Client: The target is NADH-quinone oxidoreductase subunit C from Hydrogenibacillus: MAEAVPAEALLERLVSAIRTAVGPEAILEASVGPHLGPAPLLVVPPERLRAVLAFLRDEPAFRFDFLNTLHGIDRPPDRMEVFYYLQSMESGHAVALKVVVPREDPRLPSVADLYPAADWQEREAYDHFGLHFEGHPNLRRILLPDDWVGHPLRKDYAPHDEGV

The starting nanobody is: QVQLQESGGGLEQPGGSLRLSCATSGVAVRLADMGWYRQAPGKQRELVATFNIFGKTKYADFVEGRFTISRDNAKNTVYLQMNGLRPEDTAVYYCHALKTNLITDDSPEYWGQGTQVTVSS

In silico complex, binder last:
Amino acid sequence: MAEAVPAEALLERLVSAIRTAVGPEAILEASVGPHLGPAPLLVVPPERLRAVLAFLRDEPAFRFDFLNTLHGIDRPPDRMEVFYYLQSMESGHAVALKVVVPREDPRLPSVADLYPAADWQEREAYDHFGLHFEGHPNLRRILLPDDWVGHPLRKDYAPHDEGV
Amino acid sequence: QVQLQESGGGLEQPGGSLRLSCATSGVAVRLADMGWYRQAPGKQRELVATFNIFGKTKYADFVEGRFTISRDNAKNTVYLQMNGLRPEDTAVYYCHALKTNLITDDSPEYWGQGTQVTVSS
Repeated sequence: MAEAVPAEALLERLVSAIRTAVGPEAILEASVGPHLGPAPLLVVPPERLRAVLAFLRDEPAFRFDFLNTLHGIDRPPDRMEVFYYLQSMESGHAVALKVVVPREDPRLPSVADLYPAADWQEREAYDHFGLHFEGHPNLRRILLPDDWVGHPLRKDYAPHDEGV
Repeated sequence: QVQLQESGGGLEQPGGSLRLSCATSGVAVRLADMGWYRQAPGKQRELVATFNIFGKTKYADFVEGRFTISRDNAKNTVYLQMNGLRPEDTAVYYCHALKTNLITDDSPEYWGQGTQVTVSS
């Protein structure tokens, strides 16, 4: 494993490399902090998500080839967030990405073709939050019946209890 | 450290136009919900227009299509184009920023000092 680097140094390398390779607008905000653990957090616009993830996965200096987790976060009244936690199995480094989308029509690109683990995790996020992952090959419910109304982890969810 | 500085106010005739500007520092306008509010003498401050981080705009009913909020991310500036001015639009206009902290739920808000708009009766 490569020698560990401080999260601040990794953040600086990532921001510089991503802005050079993907574009200066690819990172909206970047932060480190003890509440984030050892991984820097990058906020990425939805339209640059795929390019940033492909770069992080494929760039030899980074090789973030393992998607540890993908989940939604409901932020009423007006937004949803999708959180990605990535690791490099080669270096042991980690990075977190966050994408912010409108709550009323929460859409972003699927990354299931880049990270196979995203297939099920995007379906889980769809089921729980109504996040629509554009280009996902089989975006359907996996935890609730197809005829279930609503998304139970949204903060405005009201369960339909017609039989009880 | 966040500063909002309005300009572009002044005296205008009914039916005239003004363009207000809010020069912003300490926060990127693309990462904040930006807005214009106004306060006439003896009245409560009221919303005129907002522009959220996704580009969605909202206008008060009294605007009636006369005003347009916009932003220039390169200049870090928000505008209010005011057309069809009426004496009832006379007020101090304030720029407002609701900064989104993408790490926590804190959303501090900031106000400018205001710019006077006066429409003769």

Consultant: Every structure and binding effect discussed here is computed, not measured.

Client: Numbering sequentially along each chain, what do I53F in the binder's CDR2 and T100I and N101Y in CDR3 do?

Consultant: Together they are predicted to boost binding, and this variant becomes the working design. The starting nanobody has no reliable placement on the target. Now Phe53 grazes the target's Leu28 and Val100, Ile100 its Arg79, and Tyr101 its Glu29 and Arg79. These contacts are light, and no single substitution can take the credit.

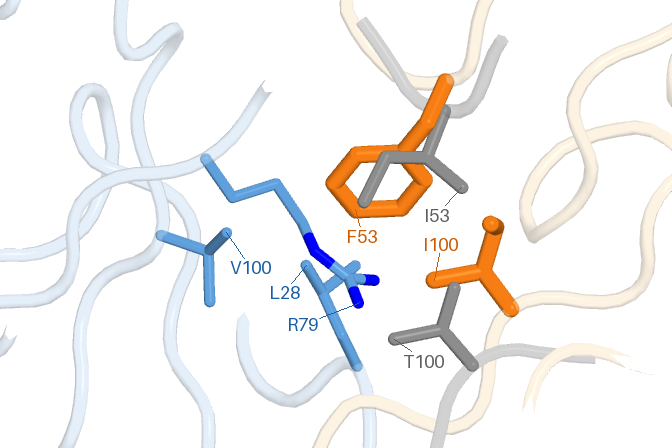
T100I and I53F near target Leu28, Arg79 and Val100, with old side chains gray, new ones orange and target residues blue. In every panel, a dashed line is a polar contact in that particular model; some don't hold up in repeat predictions, and the text doesn't count them.

Client: What about R30S and D33E in CDR1, with F54W in CDR2?

Consultant: Predicted binding is reduced, and the placement becomes uncertain. In the working design, Arg30 brushes target Glu25 and Leu28, Asp33 lies near the like-charged target Asp78, and Phe54 rests against target Arg79, Val100, Val101 and Pro102. Glutamate keeps the unfavorable charge, and tryptophan may be too bulky for that patch.

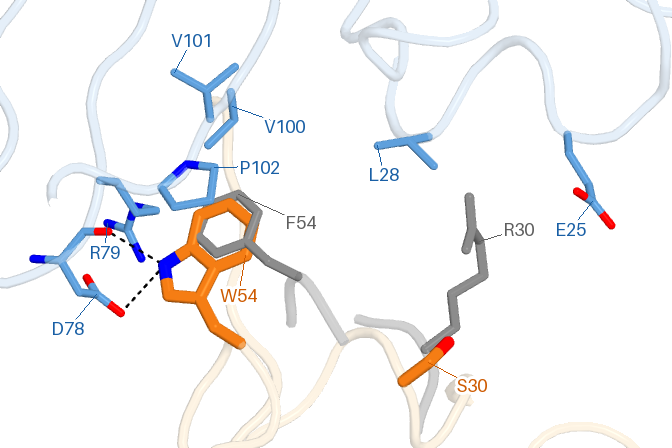
F54W and R30S, with target Glu25, Leu28, Arg79 and Val100 to Pro102.

Client: And K99R alone, in CDR3?

Consultant: It is expected to enhance affinity, so it carries forward. Lys99 has no lasting target contact, whereas Arg99 forms a salt bridge with target Glu29. The charge is the same, so arginine's reach and broad hydrogen-bonding group probably make the difference.

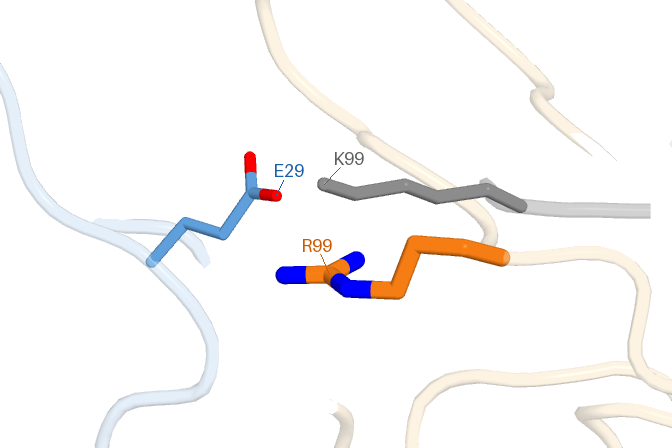
K99R beside target Glu29.

Client: How does R30P with F54L and, in CDR3, D105N fare?

Consultant: This variant is expected to be a much weaker binder, with no dependable pose. Asparagine removes the charge behind Asp105's salt bridges to target Arg75 and Arg79, leucine offers less packing surface than Phe54, and proline constrains the CDR1 backbone. Any of these could contribute.

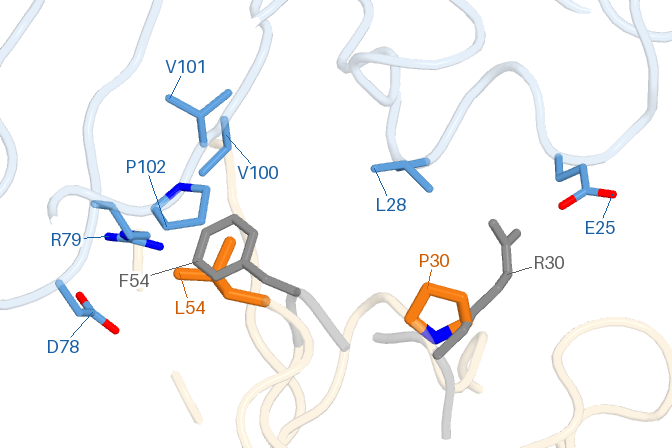
F54L and R30P, with target Glu25, Leu28, Arg79 and Val100 to Pro102.

Client: What happens with L102F in CDR3?

Consultant: It is predicted to diminish binding sharply. Binder Leu102 nestles against target Leu28, Val43 and Val100, while its backbone hydrogen-bonds to Glu29 and Lys98, all in the target's strands. With phenylalanine, no convincing pose remains, which suggests that shape matters here as well as hydrophobicity.

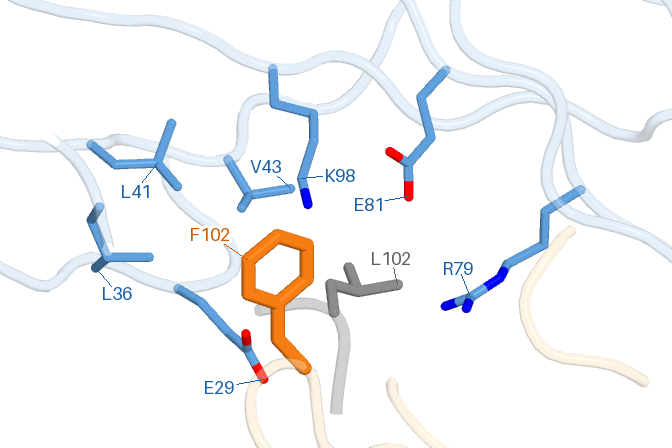
L102F laid onto the earlier design's pose, with target Glu29, Leu41, Val43 and Lys98.

Client: And E109D, further along CDR3?

Consultant: Predicted binding is greatly reduced, and the placement is no longer reliable. Glu109 has no persistent contact with the target, so the contacts do not explain this. The shorter side chain might alter the loop's shape.

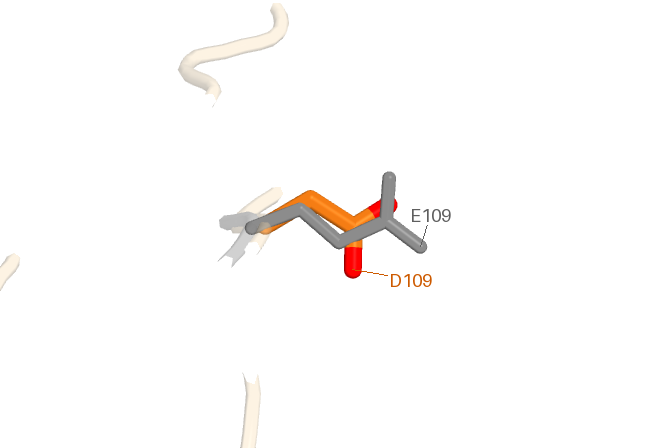
E109D laid onto the earlier design's pose, with no target residue close enough to draw.

Client: What does L31I do in CDR1?

Consultant: It is expected to reduce affinity. Both side chains lie against target Leu28, but the salt bridge from binder Arg99 to target Glu29 disappears. Isoleucine branches closer to the backbone, which may disturb the neighboring CDR3.

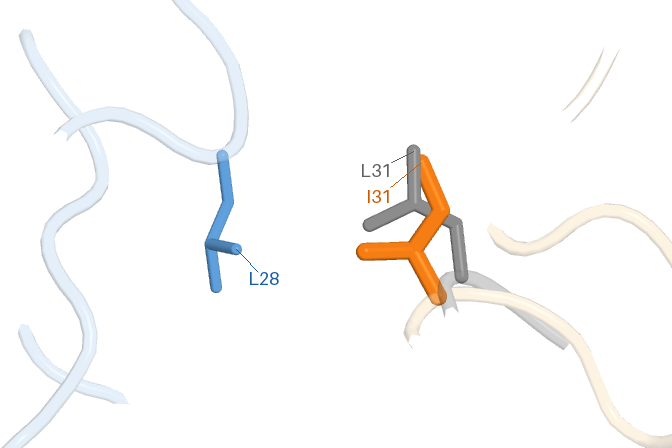
L31I beside target Leu28.

Client: How about P108S in CDR3?

Consultant: Predicted binding is improved, and Ser108 joins the working design. Neither proline nor serine holds a contact with the target, but binder Leu102 gains packing against target Glu29. Releasing proline's backbone constraint may let the loop settle more closely.

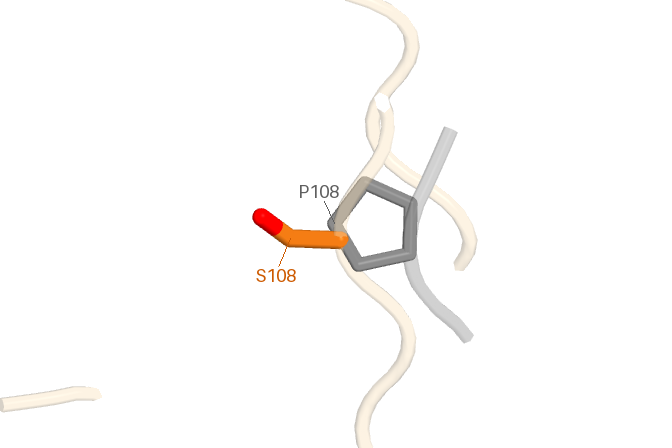
P108S, with no target residue close enough to draw.

Client: What comes of L31G and F54G, with I103L in CDR3?

Consultant: They are predicted to diminish binding substantially. The pose shifts, and the glycines, lacking side chains, only skim target Leu28 and Pro102. Binder Ile103 has a backbone hydrogen bond to target Glu29 and packs against Glu29, Ala30, Ser31, Leu36, Leu41 and Val43; leucine retains only Ser31 and Leu41. Binder Leu102 also loses its hydrogen bond to Glu29. Arg30 gains contacts, including a salt bridge to target Glu47, but these apparently cannot compensate.

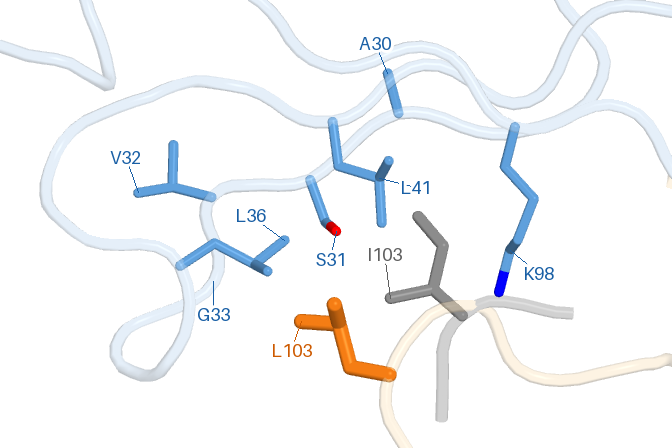
I103L among target Ala30, Ser31, Leu36 and Leu41.

Client: And F54L with the CDR3 substitutions Y101M and D105V?

Consultant: Expect a much weaker binder, again in a shifted pose. Leu54 meets target Asp78 and Pro102, while Met101, replacing a lightly touching tyrosine, takes over packing on target Arg79 and Val100. Val105 has no salt bridges and only grazes target Arg75. Target Glu29 exchanges its packing and backbone hydrogen bond with binder Leu102 for similar ones with binder Ala28, seemingly a poor trade.

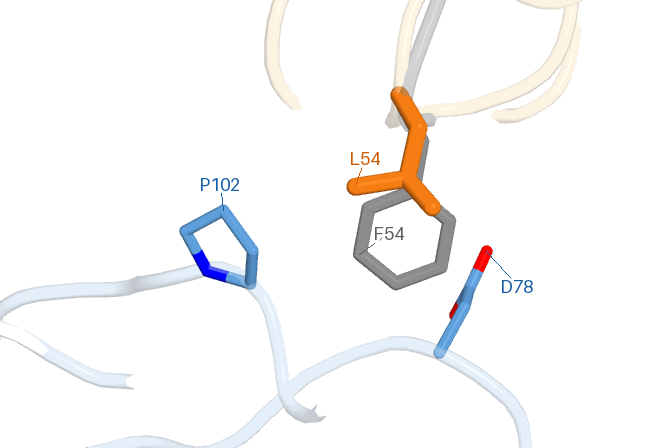
F54L with the old binder laid onto the new pose, near target Asp78 and Pro102.

Client: What about N52D in CDR2?

Consultant: Predicted binding is essentially unchanged, so the working design keeps Asn52. Neither residue engages the target steadily. Binder Asp105 loses its salt bridge to target Arg75, hinting that this pairing is dispensable.

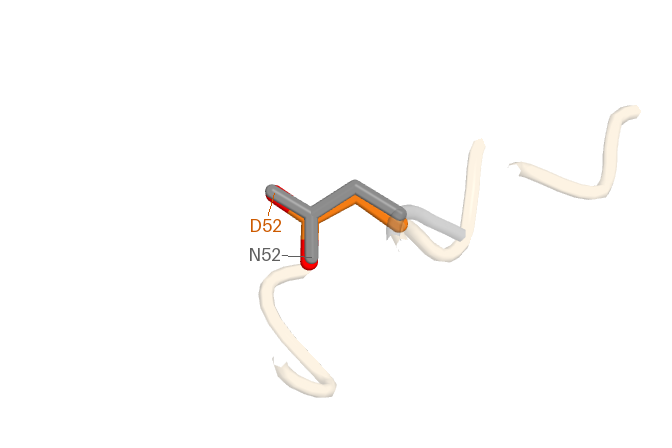
N52D, with no target residue close enough to draw.

Client: Suppose the substitutions are R30F, F53Y and F54L?

Consultant: That combination is expected to reduce affinity greatly, and leaves no trustworthy pose. In the working design, Arg30 now forms a salt bridge with target Glu25, which phenylalanine cannot do. Tyrosine adds a polar hydroxyl where Phe53 leans on target Leu28, and Phe54's ring is lost. Their separate effects are unknown.

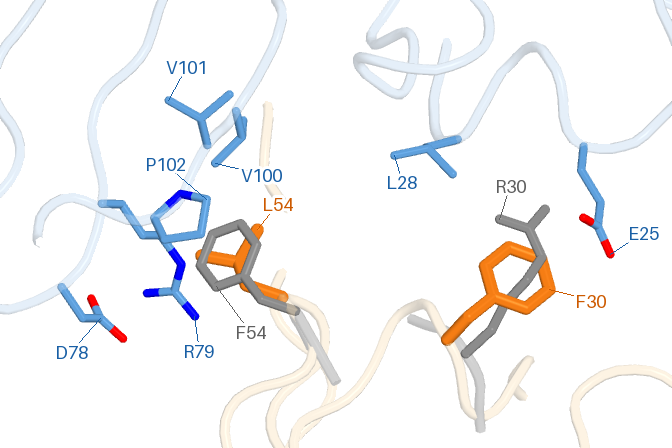
F54L and R30F, with target Glu25, Leu28, Arg79 and Val100 to Pro102.

Client: What of R30L, L102W and I103F?

Consultant: Predicted binding falls steeply, with no clear placement. Leucine cannot maintain Arg30's bridge to target Glu25. Large rings also replace the two aliphatic CDR3 residues that lie against the target's strands and hydrogen-bond to Glu29. Crowding is plausible, given the earlier L102F result.

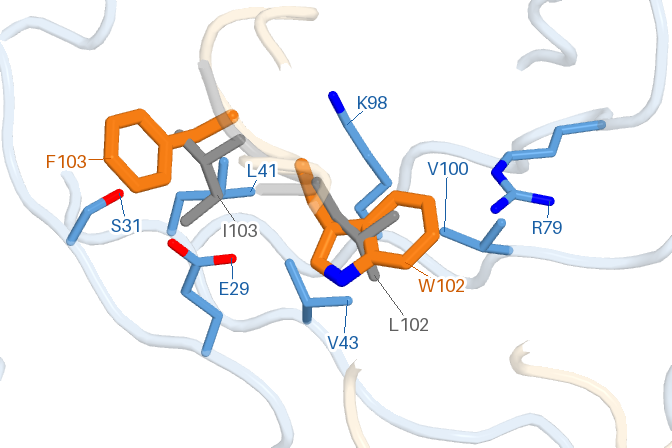
L102W and I103F, with target Glu29, Ser31, Leu41, Val43 and Lys98.

Client: And R30H, F54V and D105E?

Consultant: This variant is expected to be a far weaker binder, and its pose is unresolved. Histidine is a short, mostly neutral substitute for Arg30 opposite target Glu25, and valine is much smaller than Phe54. Glutamate preserves the charge that Asp105 presents to target Arg75 and Arg79, but that does not rescue the combination.

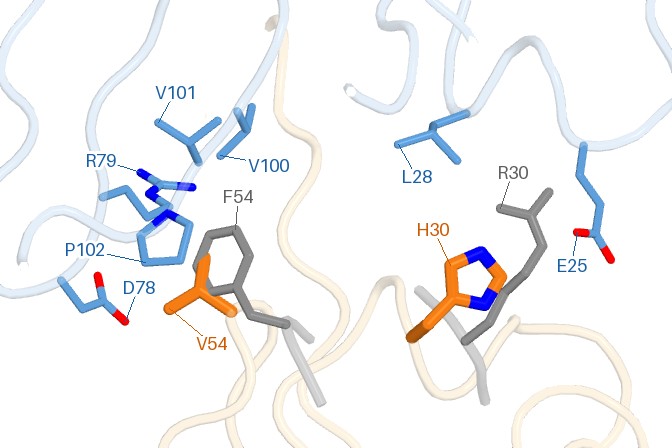
F54V and R30H, with target Glu25, Leu28, Arg79 and Val100 to Pro102.

Client: How do L31M, I100E and D105F fare?

Consultant: They are predicted to boost binding, and all three enter the working design. Met31 keeps leucine's contact with target Leu28 and also reaches Glu29. Glu100 forms a salt bridge with target Arg79, which isoleucine only brushed. Phe105 gives up aspartate's two bridges and packs against target Arg75. Binder Leu102 also trades target Val100 for Leu28. Arg79 thus keeps an acidic partner, which may free position 105 for a ring, though no substitution is isolated.

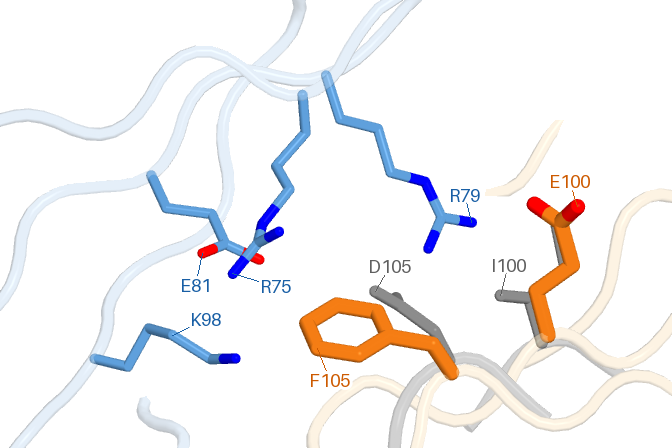
D105F and I100E, with target Arg75, Arg79, Glu81 and Lys98.

Client: What does L102F do in this new setting?

Consultant: It is expected to reduce affinity, though less severely than before. Phe102 keeps the backbone hydrogen bonds to target Glu29 and Lys98 and the packing on Glu29 and Val43. It reaches Arg79 and Val100 but loses Leu28. Touching more residues apparently does not make up for leucine's fit.

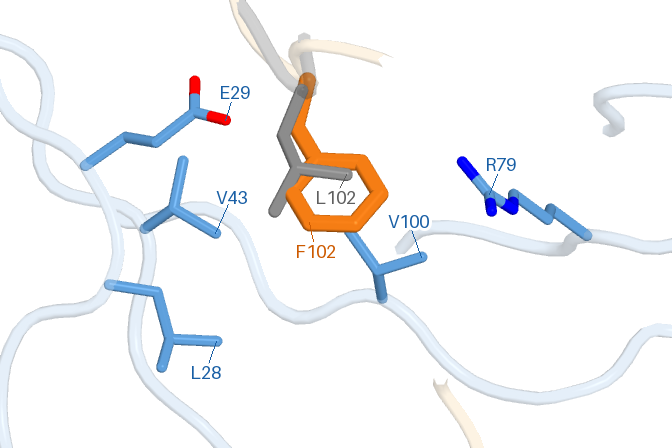
L102F among target Leu28, Glu29, Val43, Arg79 and Val100.

Client: What about F53V, R99W and L102V?

Consultant: Predicted binding is greatly reduced, and no credible pose emerges. Tryptophan cannot form Arg99's salt bridge with target Glu29, and valine may be too short to match Leu102's packing on target Leu28 and Val43. Phe53 has only glancing contacts to lose, with target Leu28 and Arg79.

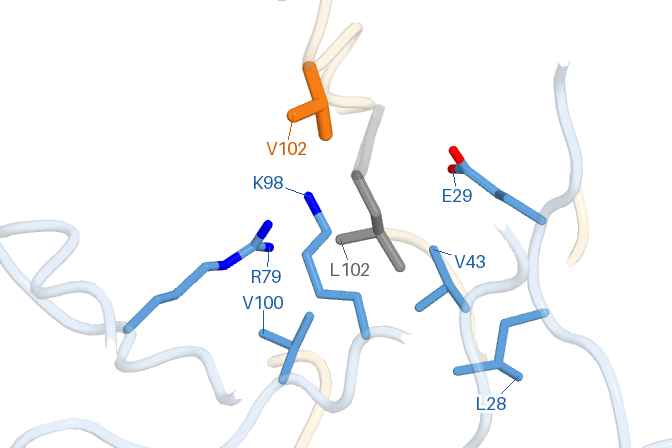
L102V laid onto the earlier design's pose, with target Leu28, Glu29, Val43 and Lys98.

Client: And R30M, M31V and L102F?

Consultant: They are predicted to diminish binding markedly. Met30 packs against target Glu25, replacing Arg30's faint contacts with Leu28, Pro45 and Glu47. Val31 hardly reaches target Leu28 and loses Glu29, although binder Tyr101 gains packing there. Phe102 makes the same contacts as it does alone, so the larger drop suggests an added cost from the CDR1 substitutions.

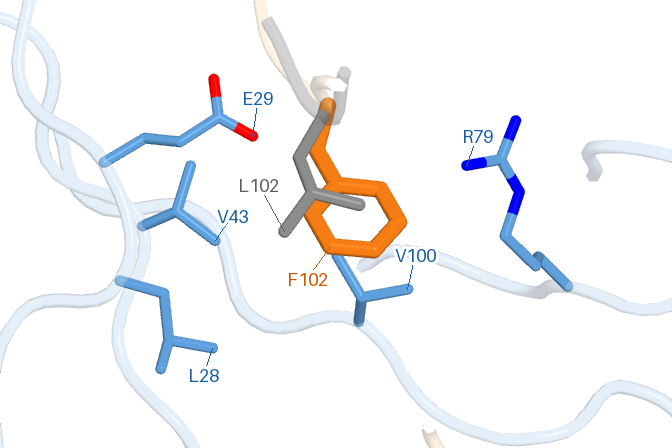
L102F, with target Leu28, Glu29, Val43, Arg79 and Val100.

Client: Which design comes out best overall?

Consultant: The working design carrying L31M, I53F, K99R, T100E, N101Y, D105F and P108S. It is expected to be a much stronger binder than the start, though its modelled interface is only moderately certain. Its sequence is: QVQLQESGGGLEQPGGSLRLSCATSGVAVRMADMGWYRQAPGKQRELVATFNFFGKTKYADFVEGRFTISRDNAKNTVYLQMNGLRPEDTAVYYCHALREYLITFDSSEYWGQGTQVTVSS

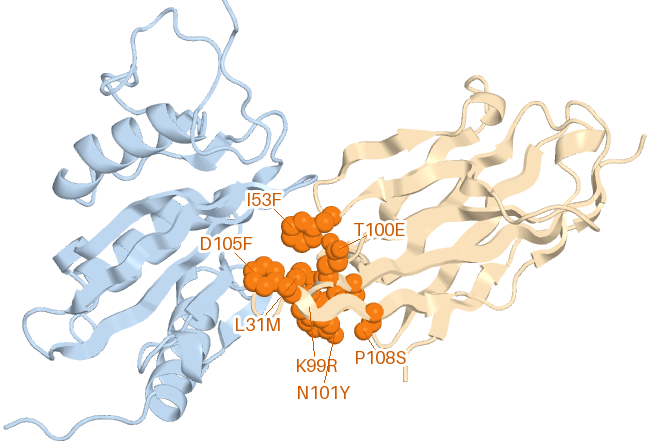
The whole final complex, with the target pale blue, the binder pale orange and side chains that differ from the start as orange spheres.

Client: So what does this target want from a binder?

Consultant: The predictions favor a CDR3 lying along the target's strands, with aliphatic Leu102 and Ile103 packing there and hydrogen-bonding through their backbones to target Glu29. They favor complementary charges alongside: binder Arg99 for Glu29 and, on evidence from a combined variant, Glu100 for target Arg79. That same variant supports a long, flexible Met31 against target Leu28 and Glu29, and an aromatic Phe105 against target Arg75. Phe54 covers target Arg79 and Val100 to Pro102. Every variant replacing Phe54 or Arg30 is predicted to be weaker, though always with other substitutions present.

The predictions disfavor a ring at binder position 102, early branching at 31, and probably lost bulk at 54. Positions away from the target matter too, with serine favored over proline at 108 and glutamate over aspartate at 109. Binder Asp33 remains near the like-charged target Asp78, and whether removing that charge would help is untested.